The starting design was an antibody Fv set against a bacterial SnoaL-like domain-containing protein.

Target: MSAAANKALVLAFYQQAFNDGRPEQAAVHLGTTYTQHNPGAPDGAEGFIGYVHWLRGQFPELHLDIKRAIAEDDLVVTHSNLHLKPGDLGMAVADLWRVADDKIVEHWDVVQEVPEKSSNDNTMF

Starting design: VH: EVQLVQSGAEVKKPGESLKISCKGSGYGSALLLVGWVRQMPGKGLEWMGIIALALSVTRYSPSFQGQVTISADKSITTAYLQWSSLKASDTAMYYCARPQFSGNGYTIYWGQGTLVTVSS VL: DIVMTQTPLSSPVTLGQPASISCRSSQSLTTESGFHFLSWLQQRPGQPPRLLIYKEPPRQSGVPDRFSGSGAGTDFTLKISRVEAEDVGVYYCMQTLQVPYTFGGGTKVEIK

All structures and binding changes described here were computed, not measured. Numbering runs sequentially along each chain rather than following an antibody scheme.

The light chain lay along the target's helical stretch from I49 to Q58 and reached target E24. Both chains touched target W54. The heavy chain also covered target F59, L84 and M91 and formed salt bridges with target E61 and E113.

## Trial 1: light-chain T31V/Y101N

Light-chain T31 had rested against target H53, and Y101 against target Q58. With T31V/Y101N, affinity was predicted to rise, and this variant became the running best. V31 kept the histidine contact, while N101 only grazed Q58. New contacts appeared elsewhere, including backbone hydrogen bonds from light-chain E32 and T96 to target E24 and Q58, respectively. The loops may have settled more favorably, though neither change was tested alone.

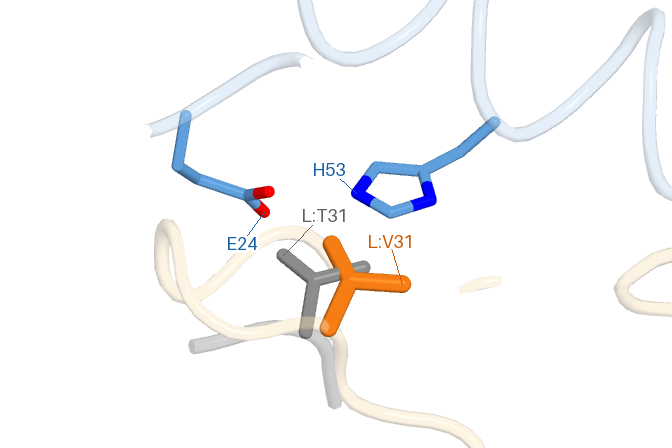
Light-chain T31V near target E24 and H53, with the old side chain gray, the new one orange and target residues blue. Dashes in these pictures mark polar contacts in a single prediction; a bond that most other predictions lack is treated as absent in the text.

## Trial 2: light-chain V31G

This change removed the side chain touching target H53. After V31G, the modelled binder held on far more loosely than the running best. Glycine made no lasting contact, and light-chain S33 and F37 lost packing too. Valine probably both covered the histidine and restrained the loop.

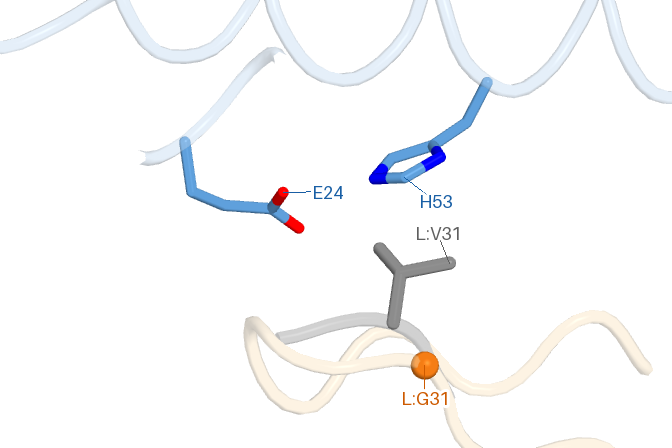
Light-chain V31G near target E24 and H53.

## Trial 3: heavy-chain Y106F, light-chain S33R

Heavy-chain Y106 had touched target W54; light-chain S33 had nestled against target E24 and I49, with a backbone hydrogen bond to E24. Predicted binding by the Y106F/S33R variant trailed that of the running best. Both replacements kept their packing partners, but the hydrogen bond disappeared. Arginine's bulk may have outweighed any attraction to the glutamate.

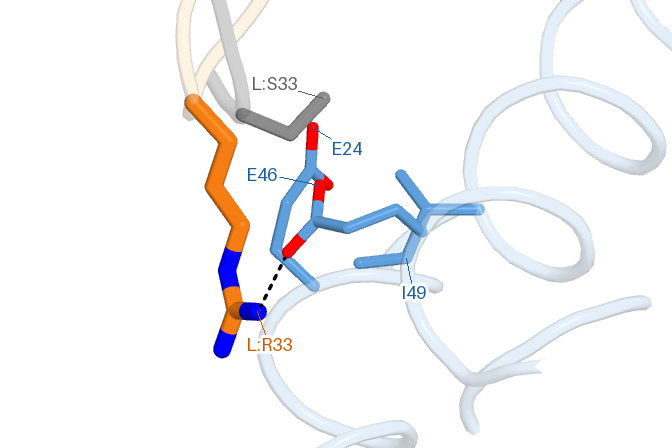
Light-chain S33R near target E24, E46 and I49.

## Trial 4: heavy-chain T58R, light-chain E32Y

Heavy-chain T58 had brushed target K85, while light-chain E32 had made a backbone hydrogen bond to target E24 despite their like charges. With T58R/E32Y, affinity was expected to fall sharply. R58 found no steady partner. Y32 lay against target E24 and I49 without that bond, and light-chain S33 lost its hold on both, suggesting that the ring displaced its neighbor.

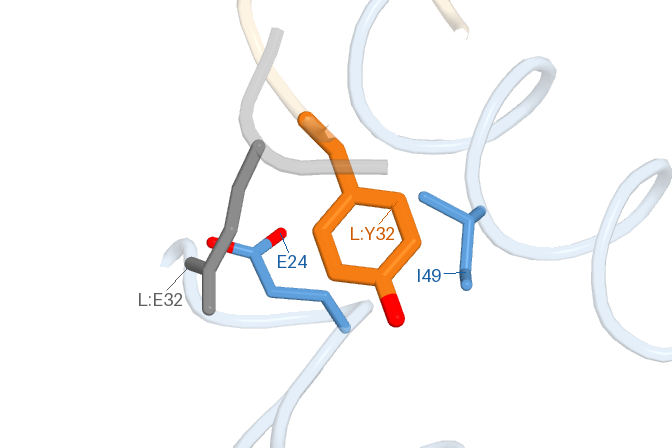
Light-chain E32Y near target E24 and I49.

## Trial 5: heavy-chain G103A, light-chain F37I

Heavy-chain G103 had skimmed target P42, and light-chain F37 had covered target G50, H53 and W54. After G103A/F37I, the modelled binder held on about as tightly as the running best, which was retained. Neither new residue made steady contact. A hydrogen bond gained between light-chain S33 and target E24 may have offset the lost packing.

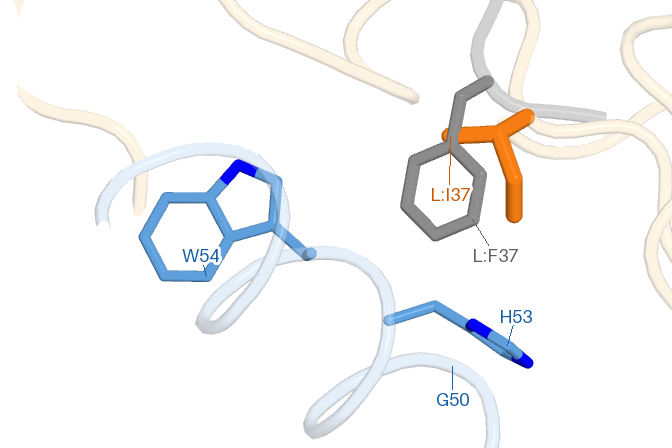
Light-chain F37I near target G50, H53 and W54.

## Trial 6: light-chain F37H/Q98N

The same phenylalanine changed alongside light-chain Q98, which had lightly touched target G57 and Q58. Computed binding by the F37H/Q98N variant fell far behind that of the running best. H37 retained only target H53, N98 grazed G57, and light-chain E32 left target E24, although S33 gained a hydrogen bond there. A polar ring may have suited this patch poorly, but Q98N could also have contributed.

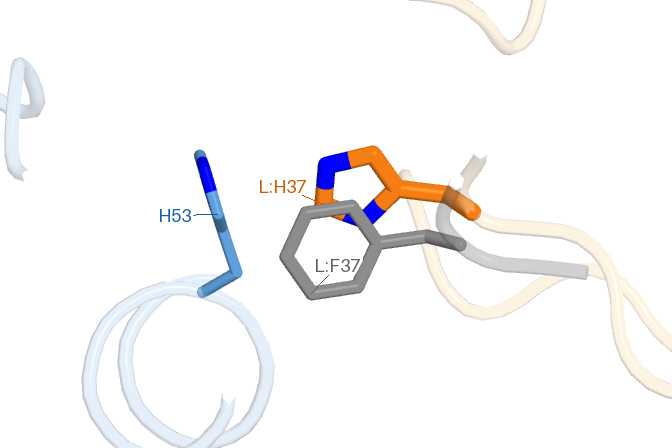
Light-chain F37H near target H53, with the old binder laid onto the new pose.

## Trial 7: heavy-chain L33I, light-chain F37W

Heavy-chain L33 had contacted target W54 and F59, sharing W54 with light-chain F37. With L33I/F37W, affinity was predicted to fall. Both replacements kept their partners, but light-chain E32 and T96 lost their backbone hydrogen bonds to the target. Despite contacts gained elsewhere, the altered shapes may have nudged the light chain out of place.

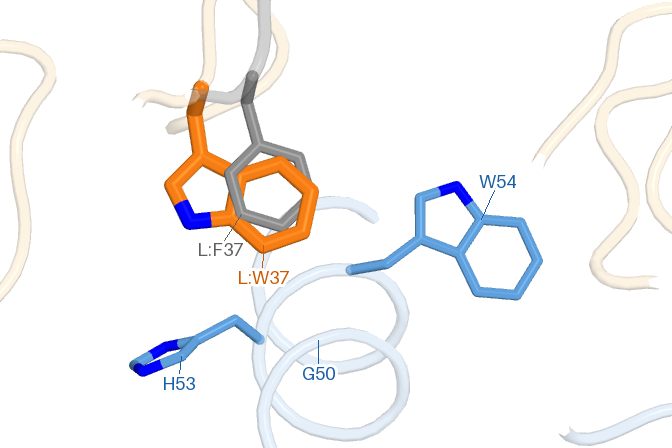
Light-chain F37W near target G50, H53 and W54.

## Trial 8: light-chain S33Y

Here the serine beside target E24 and I49 changed alone. After S33Y, the modelled binder held on much more loosely than the running best. Tyrosine touched both residues but lost the backbone hydrogen bond to E24; the bond between light-chain T96 and target Q58 also vanished. The site probably lacked room for a ring.

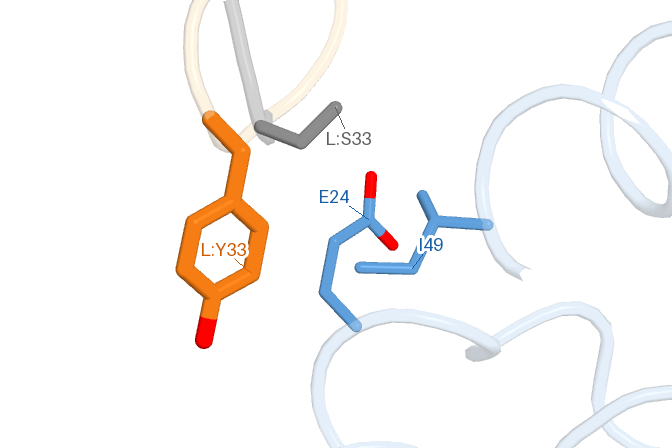
Light-chain S33Y near target E24 and I49.

## Trial 9: heavy-chain L33F

The leucine had sat against target W54 and F59. Predicted binding by the L33F variant surpassed that of the running best, and the change was carried forward. Phenylalanine kept both partners and took over contact with target L55 from heavy-chain L31. Heavy-chain I50 reached target W54, and light-chain N101 hydrogen-bonded to target Q58. The larger ring likely filled this hydrophobic patch better than leucine or isoleucine.

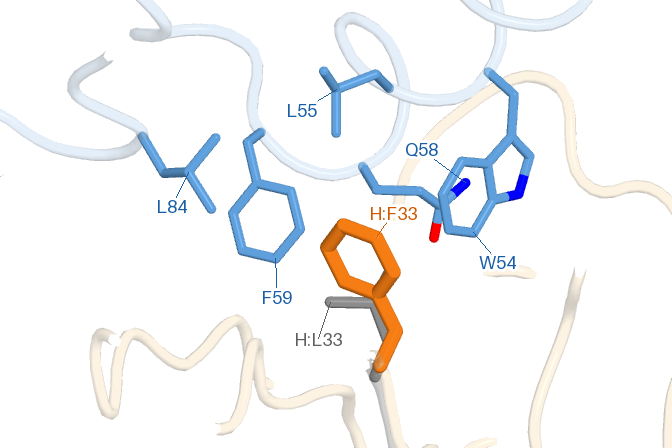
Heavy-chain L33F among target W54, L55, Q58, F59 and L84.

## Trial 10: heavy-chain S29N, light-chain K55G

Heavy-chain S29 had grazed target G40, and light-chain K55 had formed a salt bridge with target E46. With S29N/K55G, affinity was expected to hold steady, and the pair was not kept. N29 settled against G40, while glycine gave up the bridge. Either the effects cancelled or neither contact mattered much.

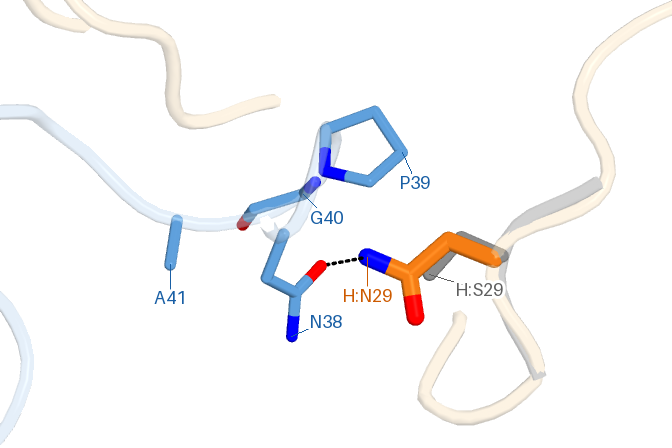
Heavy-chain S29N near target N38, P39, G40 and A41.

## Trial 11: heavy-chain L55Y, light-chain S33N

Heavy-chain L55 had lain against target L84, G90 and M91, and light-chain S33 against target E24 and I49. After L55Y/S33N, the modelled binder held on more loosely than the running best. Y55 traded target G90 for L82. N33 lost I49, and both it and light-chain E32 lost their backbone hydrogen bonds to E24. Enlarging the serine again looked costly, though the tyrosine's share was unknown.

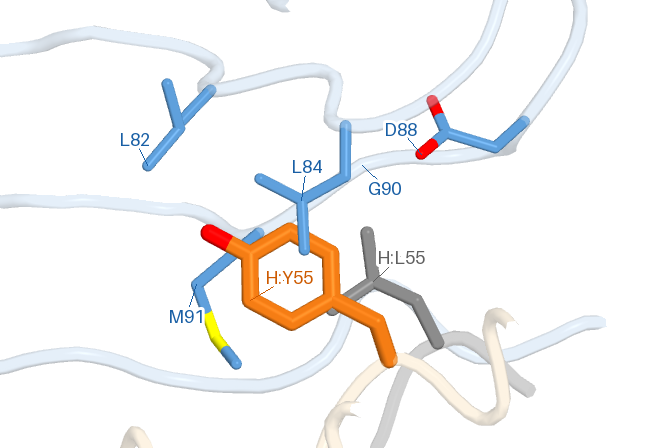
Heavy-chain L55Y near target L82, L84, D88, G90 and M91.

## Trial 12: light-chain L29V

This leucine had made no lasting target contact. Computed binding by the L29V variant resembled that of the running best, so leucine stayed. Valine also remained clear of the target. Light-chain E32 lost its backbone hydrogen bond, suggesting that this bond alone was dispensable.

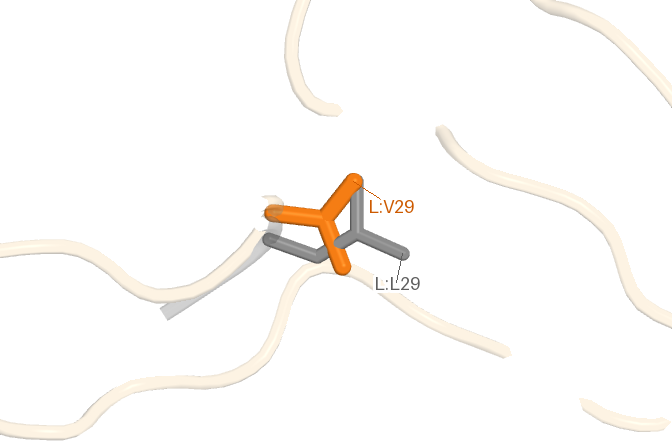
Light-chain L29V, with no target residue close enough to draw.

## Trial 13: heavy-chain L31M

The leucine had only skirted target Y51, L82 and L84. With L31M, predicted affinity stayed level, and the change was dropped. Methionine packed against target L82, L84 and M91, but ordering its flexible side chain may have cost what the contacts gained.

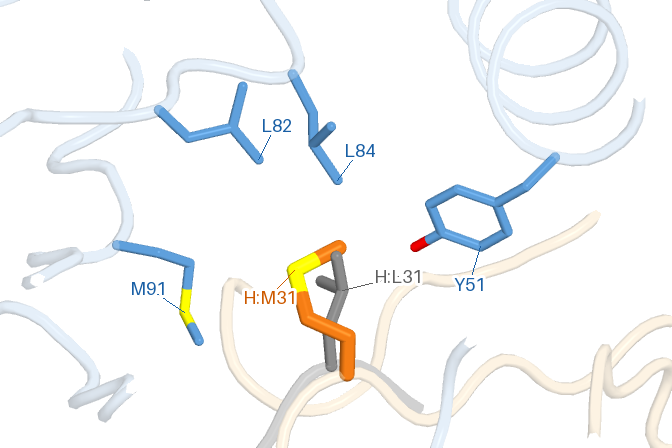
Heavy-chain L31M near target Y51, L82, L84 and M91.

## Trial 14: heavy-chain A30R

The alanine had just reached target V111. After A30R, the modelled binder held on about as tightly as the running best, which remained unchanged. Arginine made fuller contact with V111 but gained no salt bridge, perhaps explaining the lack of benefit.

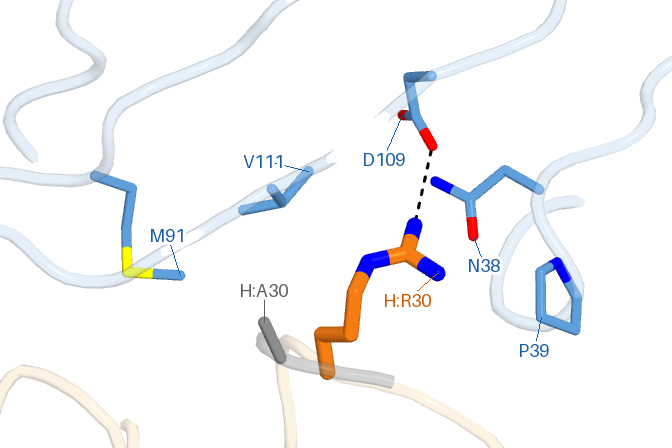
Heavy-chain A30R near target N38, P39, M91, D109 and V111.

## Trial 15: heavy-chain Y106W

The tyrosine had leaned on target W54. Predicted binding by the Y106W variant resembled that of the running best, so tyrosine was retained. Tryptophan touched the same residue, and its extra surface apparently added little.

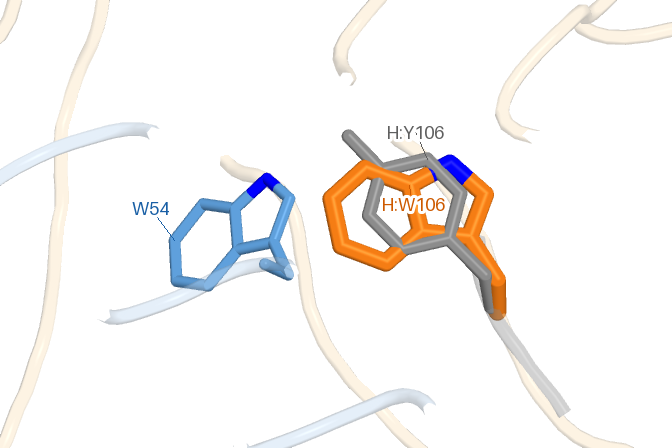
Heavy-chain Y106W beside target W54.

## Trial 16: light-chain F35L/T96E

Light-chain F35 had covered target G50, and T96 had made a backbone hydrogen bond to target Q58. With F35L/T96E, affinity was predicted to rise, and both changes were kept. L35 met target E46 and I49 instead. E96 preserved the Q58 bond and added packing and a hydrogen bond with target W54, plausibly through the indole NH. Together these gains seemingly outweighed losing heavy-chain Y106's contact and light-chain K55's salt bridge.

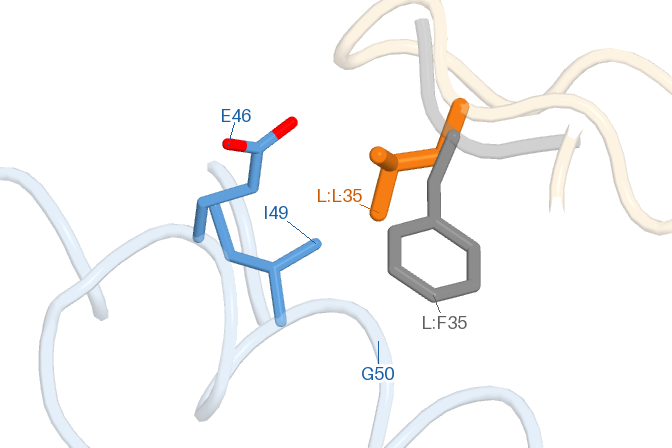
Light-chain F35L near target E46, I49 and G50.

## What the predictions favored

The overall best design combined heavy-chain L33F with light-chain T31V/F35L/T96E/Y101N. It was predicted to bind far better than the start, with a confidently modelled interface.

Final design: VH: EVQLVQSGAEVKKPGESLKISCKGSGYGSALLFVGWVRQMPGKGLEWMGIIALALSVTRYSPSFQGQVTISADKSITTAYLQWSSLKASDTAMYYCARPQFSGNGYTIYWGQGTLVTVSS VL: DIVMTQTPLSSPVTLGQPASISCRSSQSLTVESGLHFLSWLQQRPGQPPRLLIYKEPPRQSGVPDRFSGSGAGTDFTLKISRVEAEDVGVYYCMQELQVPNTFGGGTKVEIK

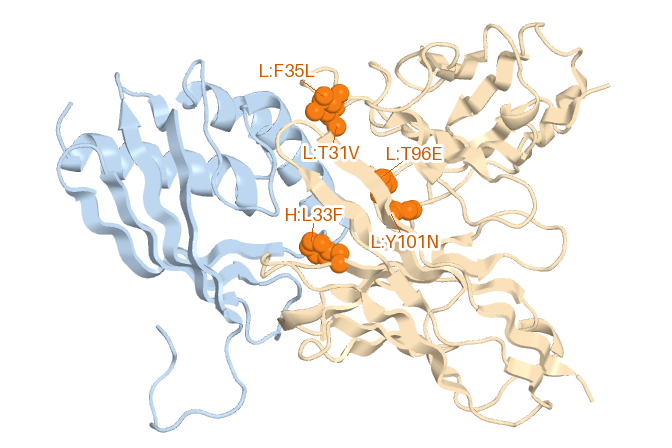
The final complex, with the target pale blue, the binder pale orange and side chains differing from the start as orange spheres.

The predictions favored hydrophobic packing around target W54, L55 and F59, most clearly through phenylalanine at heavy-chain position 33. Heavy-chain F101, V57 and the salt-bridging R59 and K74 also supported the interface, but were never varied. On the light chain, the favored arrangement had valine at 31 against target H53, a small serine at 33 beside target E24, and polar partners at 96 and 101 for target W54 and Q58. Evidence for those last two, and for nonpolar residues at light-chain 35 and 37 and heavy-chain 55, came only from paired changes.

The predictions argued against glycine at light-chain 31, larger residues at light-chain 33 and, less certainly, tyrosine at light-chain 32 or histidine or tryptophan at 37. Extra contact at heavy-chain 30 or 31 brought no computed gain. The preferred binder filled the space around target W54 while preserving the light-chain loop's fit against target E24 and H53.